The target is a tetratricopeptide TPR_1 repeat-containing protein from Hallella multisaccharivorax.

Target sequence: MGNMLLNEKKNTEDALKYFNKVLEYHPDNAVALANIGVAMTKQSNYDDAIIFFAKSIKADSKYANGYHGLALCYYNLQDYQKAFDISQDGLHKSVMSPENPNVYSQLCQLSINSAQHIVKNTDYSEVRNSIIDEL

Starting minibinder: LSHLSPSERKKARFLQGVKDFLVRGLKEVIAEEEKRLKANPGDEAAKEAIRIYKKHLAQAKALN

Here is the predicted structure of the unmutated complex.
Amino acid sequence: MGNMLLNEKKNTEDALKYFNKVLEYHPDNAVALANIGVAMTKQSNYDDAIIFFAKSIKADSKYANGYHGLALCYYNLQDYQKAFDISQDGLHKSVMSPENPNVYSQLCQLSINSAQHIVKNTDYSEVRNSIIDEL
Amino acid sequence: LSHLSPSERKKARFLQGVKDFLVRGLKEVIAEEEKRLKANPGDEAAKEAIRIYKKHLAQAKALN
């Protein structure tokens, strides 16, 4: 049990080293930026992970893993409105990644789970009509 | 509908919008995978994608 947790932390640190080295040579590599975001998510560093996933989307606005990672960060921070909005954006804009061919289904699941939380936790007197109009 | 409070109406409209968007997109991706499967009936990735998308389609239709 303890050795598995230590190995997971070491694997995350090794991934960060590798992808930061990739960024030294290719600063706008969307895959490297997203994988740094994933490593930070595993460390529960969602604020920094959000920065890297946002950079990944800016570098490649069709890279679905950037949208999935960003939406998942906001979901884990319980910002279900942002998680919903970003997952919807990814469903509209992204293409299937060769590295994660199931990312569309992952975005769908985040969108559904986020909507369910929005419904349960939101005072609907404060819900803006604009979110309904977008859908 | 007339029996719903203003708050319940806003909730219903939000959920209907989510439902409509997801249902439309999922039907499109299912149709795309069904084309791939028709062209290659042994495409196991297409079969699995259809299964997953149909699960999410059912979840989207069940939003309330």

Every structure and binding outcome here is a computed prediction, not a measurement.

Mutant 1 combines K11E and F21M in the binder's first helix. In the starting design, which is the incumbent, K11 rests against target V119 and F21 against target Q88, L91 and H92. The mutant ranks worse, and no reliable complex emerges for it. Reversing the charge at 11 or losing the ring at 21 could each be responsible, and the pair cannot separate them.

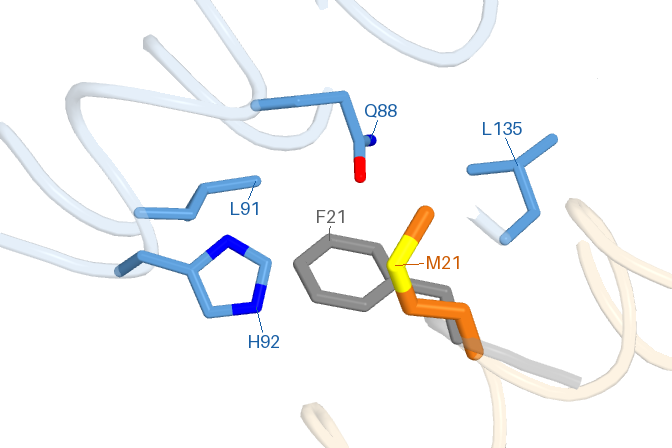
F21M near target Q88, L91, H92 and L135, with the mutant overlaid on the incumbent's pose, the old side chain gray, the new one orange and target residues blue. Here and below, any dashes link polar atoms that lie close in one sampled model; only those that persist from model to model count as bonds in the text.

Mutant 2 is L15E, one turn along from K11, where the leucine also lies against target V119. Predicted binding is reduced. The binder's placement becomes uncertain, so there are no new contacts to read. A carboxylate is probably a poor partner for valine, since it would give up water with nothing to pair with.

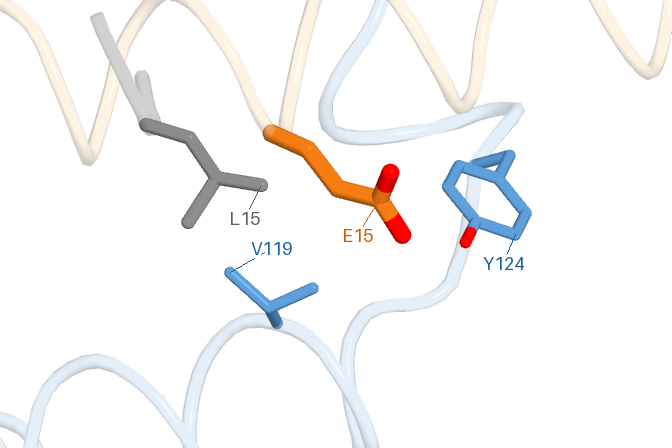
L15E beside target V119 and Y124.

Mutant 3 pairs L15F, at the same V119 contact, with I52V in the second helix, where the isoleucine only grazes target N102 and S105. It is predicted to bind worse, again without a dependable binding mode. Phenylalanine keeps position 15 nonpolar but may be too bulky, though the shorter side chain at 52 could also contribute.

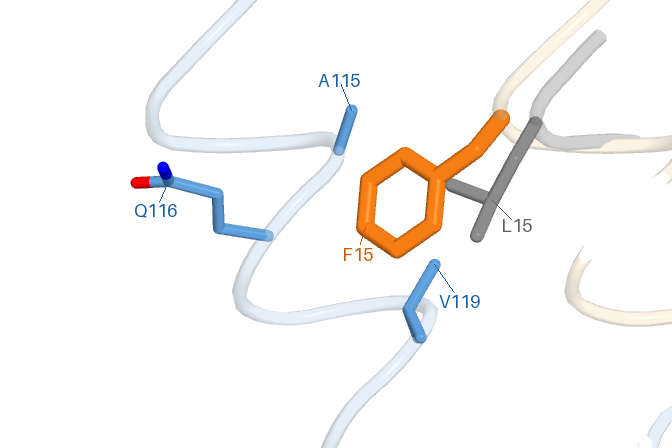
L15F with target A115, Q116 and V119.

Mutant 4 carries K11M alone, replacing the lysine that leans on target V119. The result is a predicted loss, and the model cannot place the binder with confidence. Methionine offers a similar long, flexible chain without the charge, which suggests that lysine's amino group matters as well as its carbons.

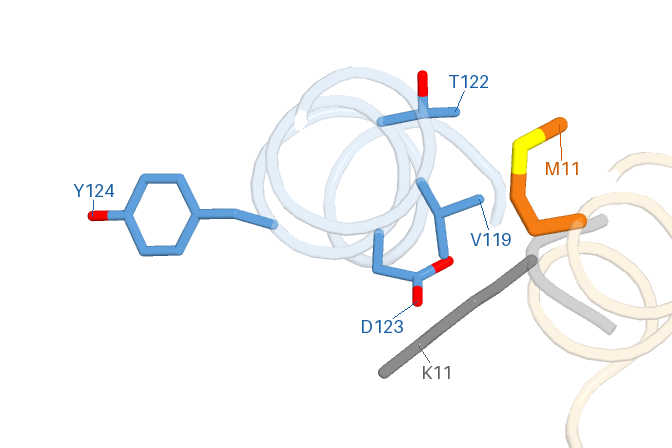
K11M among target V119, T122, D123 and Y124.

Mutant 5 makes L63I in the binder's C-terminal loop, where the leucine touches target Q116. Predicted binding is essentially unchanged, and the incumbent stays. I63 has no lasting contact with the target, so this peripheral interaction seems to contribute little.

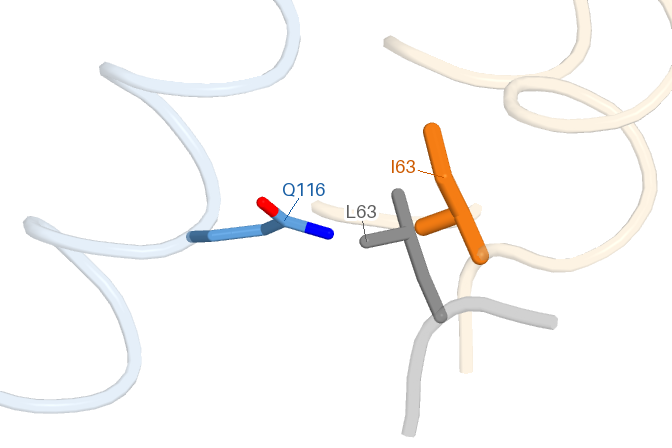
L63I next to target Q116.

Mutant 6 is L22H, in the middle of the first helix, where the leucine meets target I112. It ranks about level with the incumbent and is not kept. H22 sits against target C108, S111 and I112 and hydrogen-bonds to S111, while binder A49 picks up target P101. The new bond may only repay the cost of burying a more polar side chain.

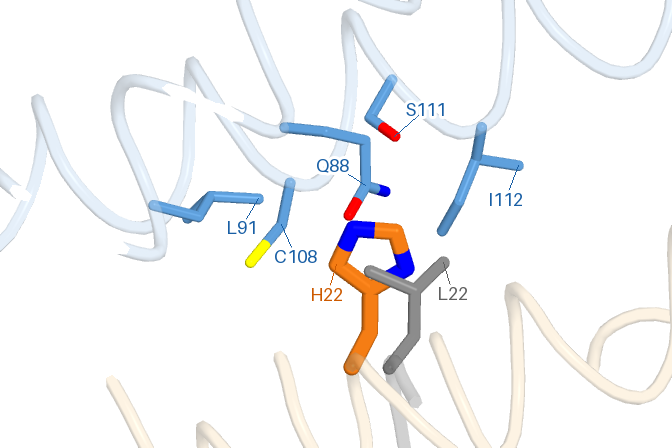
L22H with target Q88, L91, C108, S111 and I112.

Mutant 7 returns to the lysine against target V119 with K11V. Predicted affinity decreases, and no trustworthy pose is found. Valine is short, uncharged and less comfortable in a helix. Since the longer methionine also loses ground, a purely nonpolar side chain appears insufficient here.

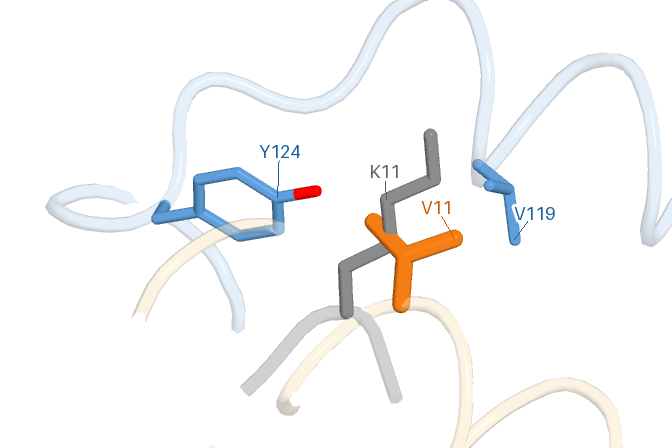
K11V near target V119 and Y124.

Mutant 8 brings together E33N in the first helix and Q59K in the second. E33 has no stable target contact, and Q59 just brushes target Q109. This mutant is predicted to bind better and becomes the incumbent, with both mutations carried forward. K59 hydrogen-bonds to target Q109, N33 lightly touches target P98, and binder R36 now settles against P98 too. The new bond may help, as may removing a negative charge near the loop that holds target E99, but neither mutation is tested alone.

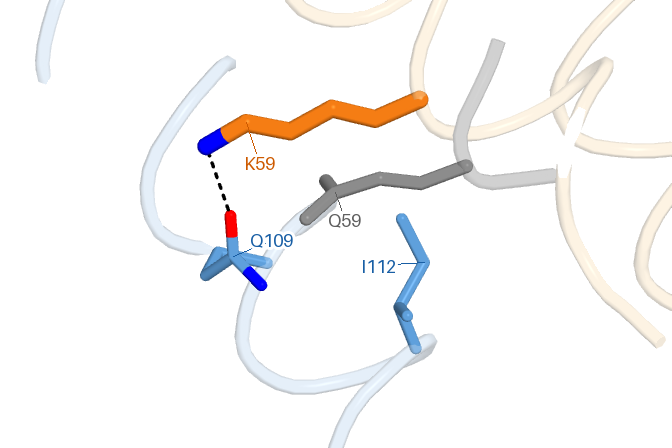
Q59K beside target Q109 and I112.

Mutant 9 is K61E, a charge reversal at a second-helix position with no persistent target contact. The ranking hardly moves, so K61 stays. E61 makes no lasting contact either. Elsewhere, binder K10 reaches target I132 and binder R36 forms a salt bridge with target E99, without any net benefit. Position 61 probably tolerates the swap because it lies outside the interface.

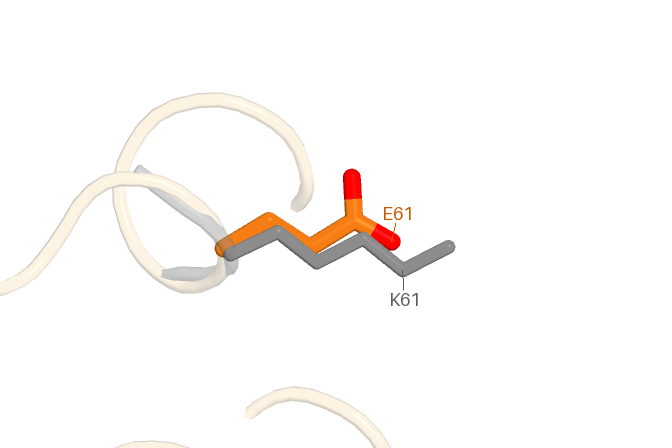
K61E, with no target residue near enough to be drawn.

Mutant 10 makes A45G in the second helix, where the alanine skims target P98. There is no appreciable change in predicted binding, and the mutation is dropped. Glycine keeps the same faint contact, suggesting that the methyl group does little for the interface.

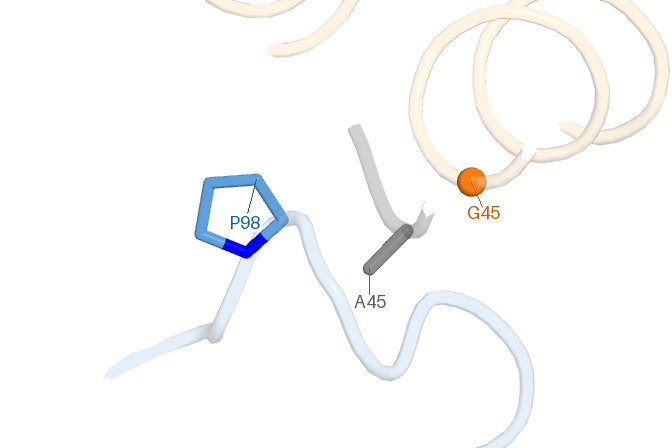
A45G near target P98.

Mutant 11 is K11Y, and in the current incumbent the lysine lies against both V119 and Y124 of the target. Predicted affinity decreases sharply, leaving no credible bound arrangement. A rigid ring may fit poorly by the target's loop. Taken with methionine and valine, however, the shared explanation is more likely the loss of lysine's combination of a slender chain and a charged tip.

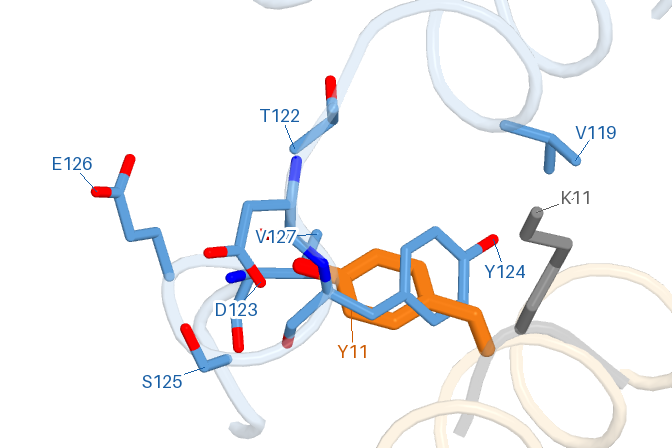
K11Y, overlaid on the incumbent's pose, with target V119 and the stretch from T122 to V127.

Mutant 12 introduces V29L in the first helix, where the valine contacts target M96 and Y104. Predicted binding is improved, and L29 joins N33 and K59 in the new incumbent. The leucine rests on Y104 and no longer on M96. Farther away, binder K11 gains a hydrogen bond to the backbone of target V119, while binder V18 loses touch with target A115. Leucine suits a helix better than valine and may fit the tyrosine ring better, letting the helix seat a little differently. The K11 bond also offers a possible reason for the preference for lysine there.

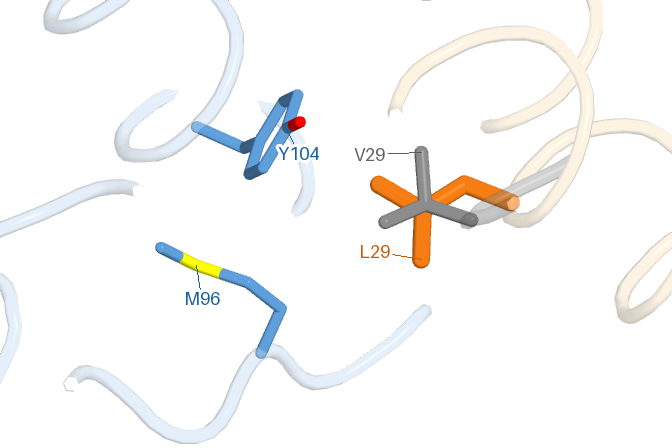
V29L with target M96 and Y104.

Mutant 13 combines L22M in the first helix with A49I in the second. L22 nestles against target C108 and I112, and A49 against target P101. The mutant ranks far worse, and its position on the target is unresolved. Isoleucine may crowd the proline where alanine fits closely. The earlier tolerance of histidine at 22 makes that reading plausible, but it does not clear methionine.

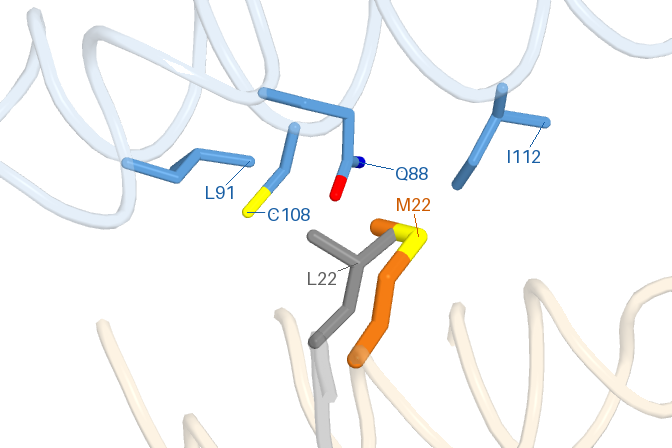
L22M among target Q88, L91, C108 and I112.

Mutant 14 is R36D, late in the first helix. In the incumbent, the arginine lies along target P98 and forms a salt bridge with target E99. This one is a predicted loss. D36 holds no steady contact with the target, and binder K11 loses its backbone hydrogen bond to V119, although binder L29 picks up target M96. Aspartate is probably too short to reach the proline, and its charge would repel E99.

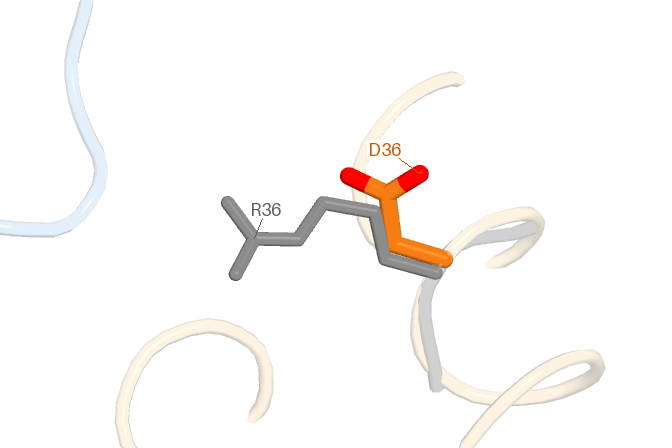
R36D, with the incumbent overlaid on the mutant's pose and no target residue close enough to be drawn.

Mutant 15 makes F21P, replacing the ring that sits against target Q88, L91 and H92 in the middle of the first helix. It is predicted to bind much worse. P21 makes no lasting target contact, and the effects spread along the helix: binder F14 loses target F84, L15 loses target A115, and K11 loses its bond to the V119 backbone, while V18 regains target A115. Proline removes a broad nonpolar surface and cannot donate a backbone hydrogen bond, so it likely distorts the helix as well as vacating the site.

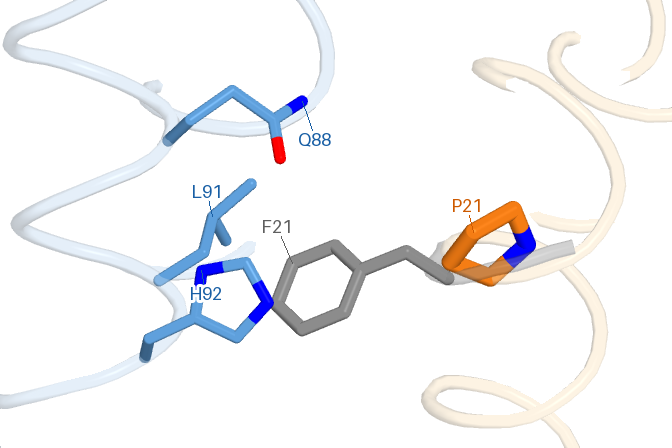
F21P beside target Q88, L91 and H92.

Mutant 16 is H56Q in the second helix, where the histidine rests on target S105. Predicted affinity increases greatly, and Q56 is carried forward in the new incumbent. The glutamine hydrogen-bonds to target S105 and Q109 and lies against S105 and C108. Its flexible amide can both donate and accept hydrogen bonds, and it probably reaches these polar partners along the target helix more easily than the stiff imidazole ring does.

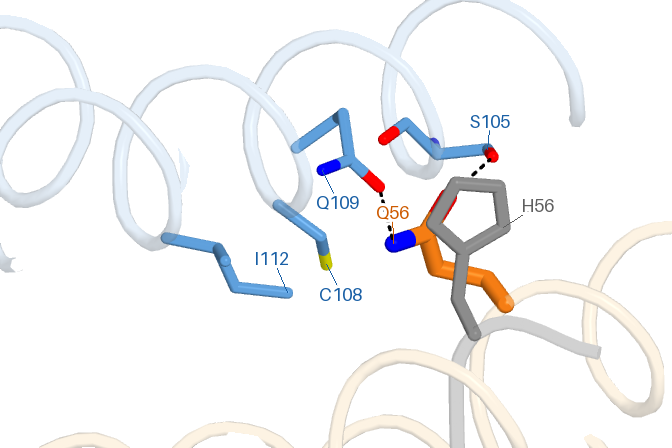
H56Q with target S105, C108, Q109 and I112.

Mutant 17 is A45H, at an alanine that now touches target E99. It ranks about the same as the incumbent, so A45 remains. H45 sits against target P98 and hydrogen-bonds to its backbone. With glycine also neutral, this looks like a permissive edge position, where an exposed hydrogen bond gains little over bonding to water.

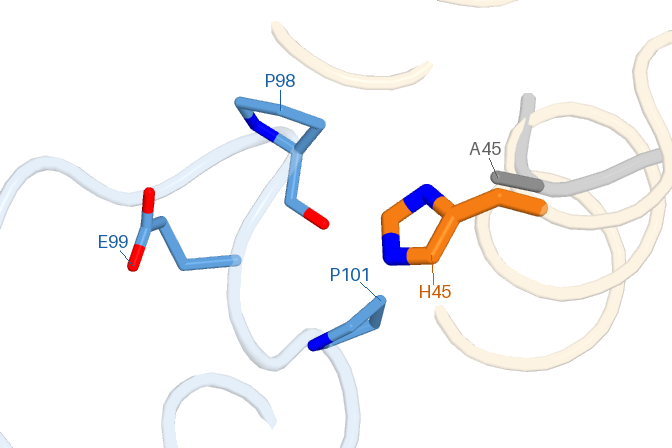
A45H near target P98, E99 and P101.

The best design overall is mutant 16, which carries V29L, E33N, H56Q and Q59K. It ranks far better than the starting design, and its interface is predicted with confidence.

Final sequence: LSHLSPSERKKARFLQGVKDFLVRGLKELIAENEKRLKANPGDEAAKEAIRIYKKQLAKAKALN

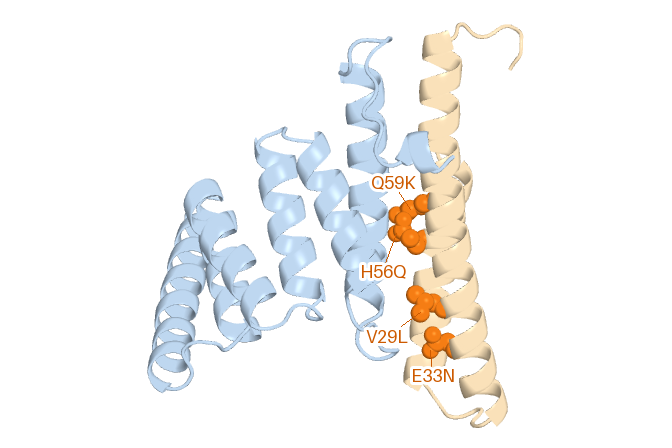
The whole final complex, with the target pale blue, the binder pale orange and the side chains that differ from the start shown as orange spheres.

The predictions favor a binder whose first helix lays a continuous nonpolar stripe across this target. Binder F14 covers target F84, A115, I118, V119, I131 and I132, flanked by L15 on target A115 and V119 and by V18 on target F84. The stripe continues with F21 on target Q88, L91 and H92, L22 on target C108 and I112, and L26 and L29 on target Y104. Leucine is preferred to valine at 29, and histidine is tolerated at 22. Positions 14, 18 and 26 are never varied, so their importance is inferred from contacts alone.

At the ends of the stripe, the predictions favor long, positively charged side chains: lysine at 11, against target V119 and Y124, and arginine at 36, by target P98 and E99. On the second helix, A49, I52 and Y53 gather around target P101, and the clearest gain comes from glutamine at 56, which links target S105 and Q109. N33 and K59 are favored as a pair, though the K59 hydrogen bond is not among the final design's main contacts. Positions 45, 61 and 63 accept the changes tried with little effect.

The predictions argue against replacing K11, placing an acidic residue at 15 or 36, and putting proline at 21. L15F with I52V and L22M with A49I are also disfavored, though only as pairs. An added hydrogen bond is no guarantee of a predicted gain, as histidine at 22 and at 45 shows.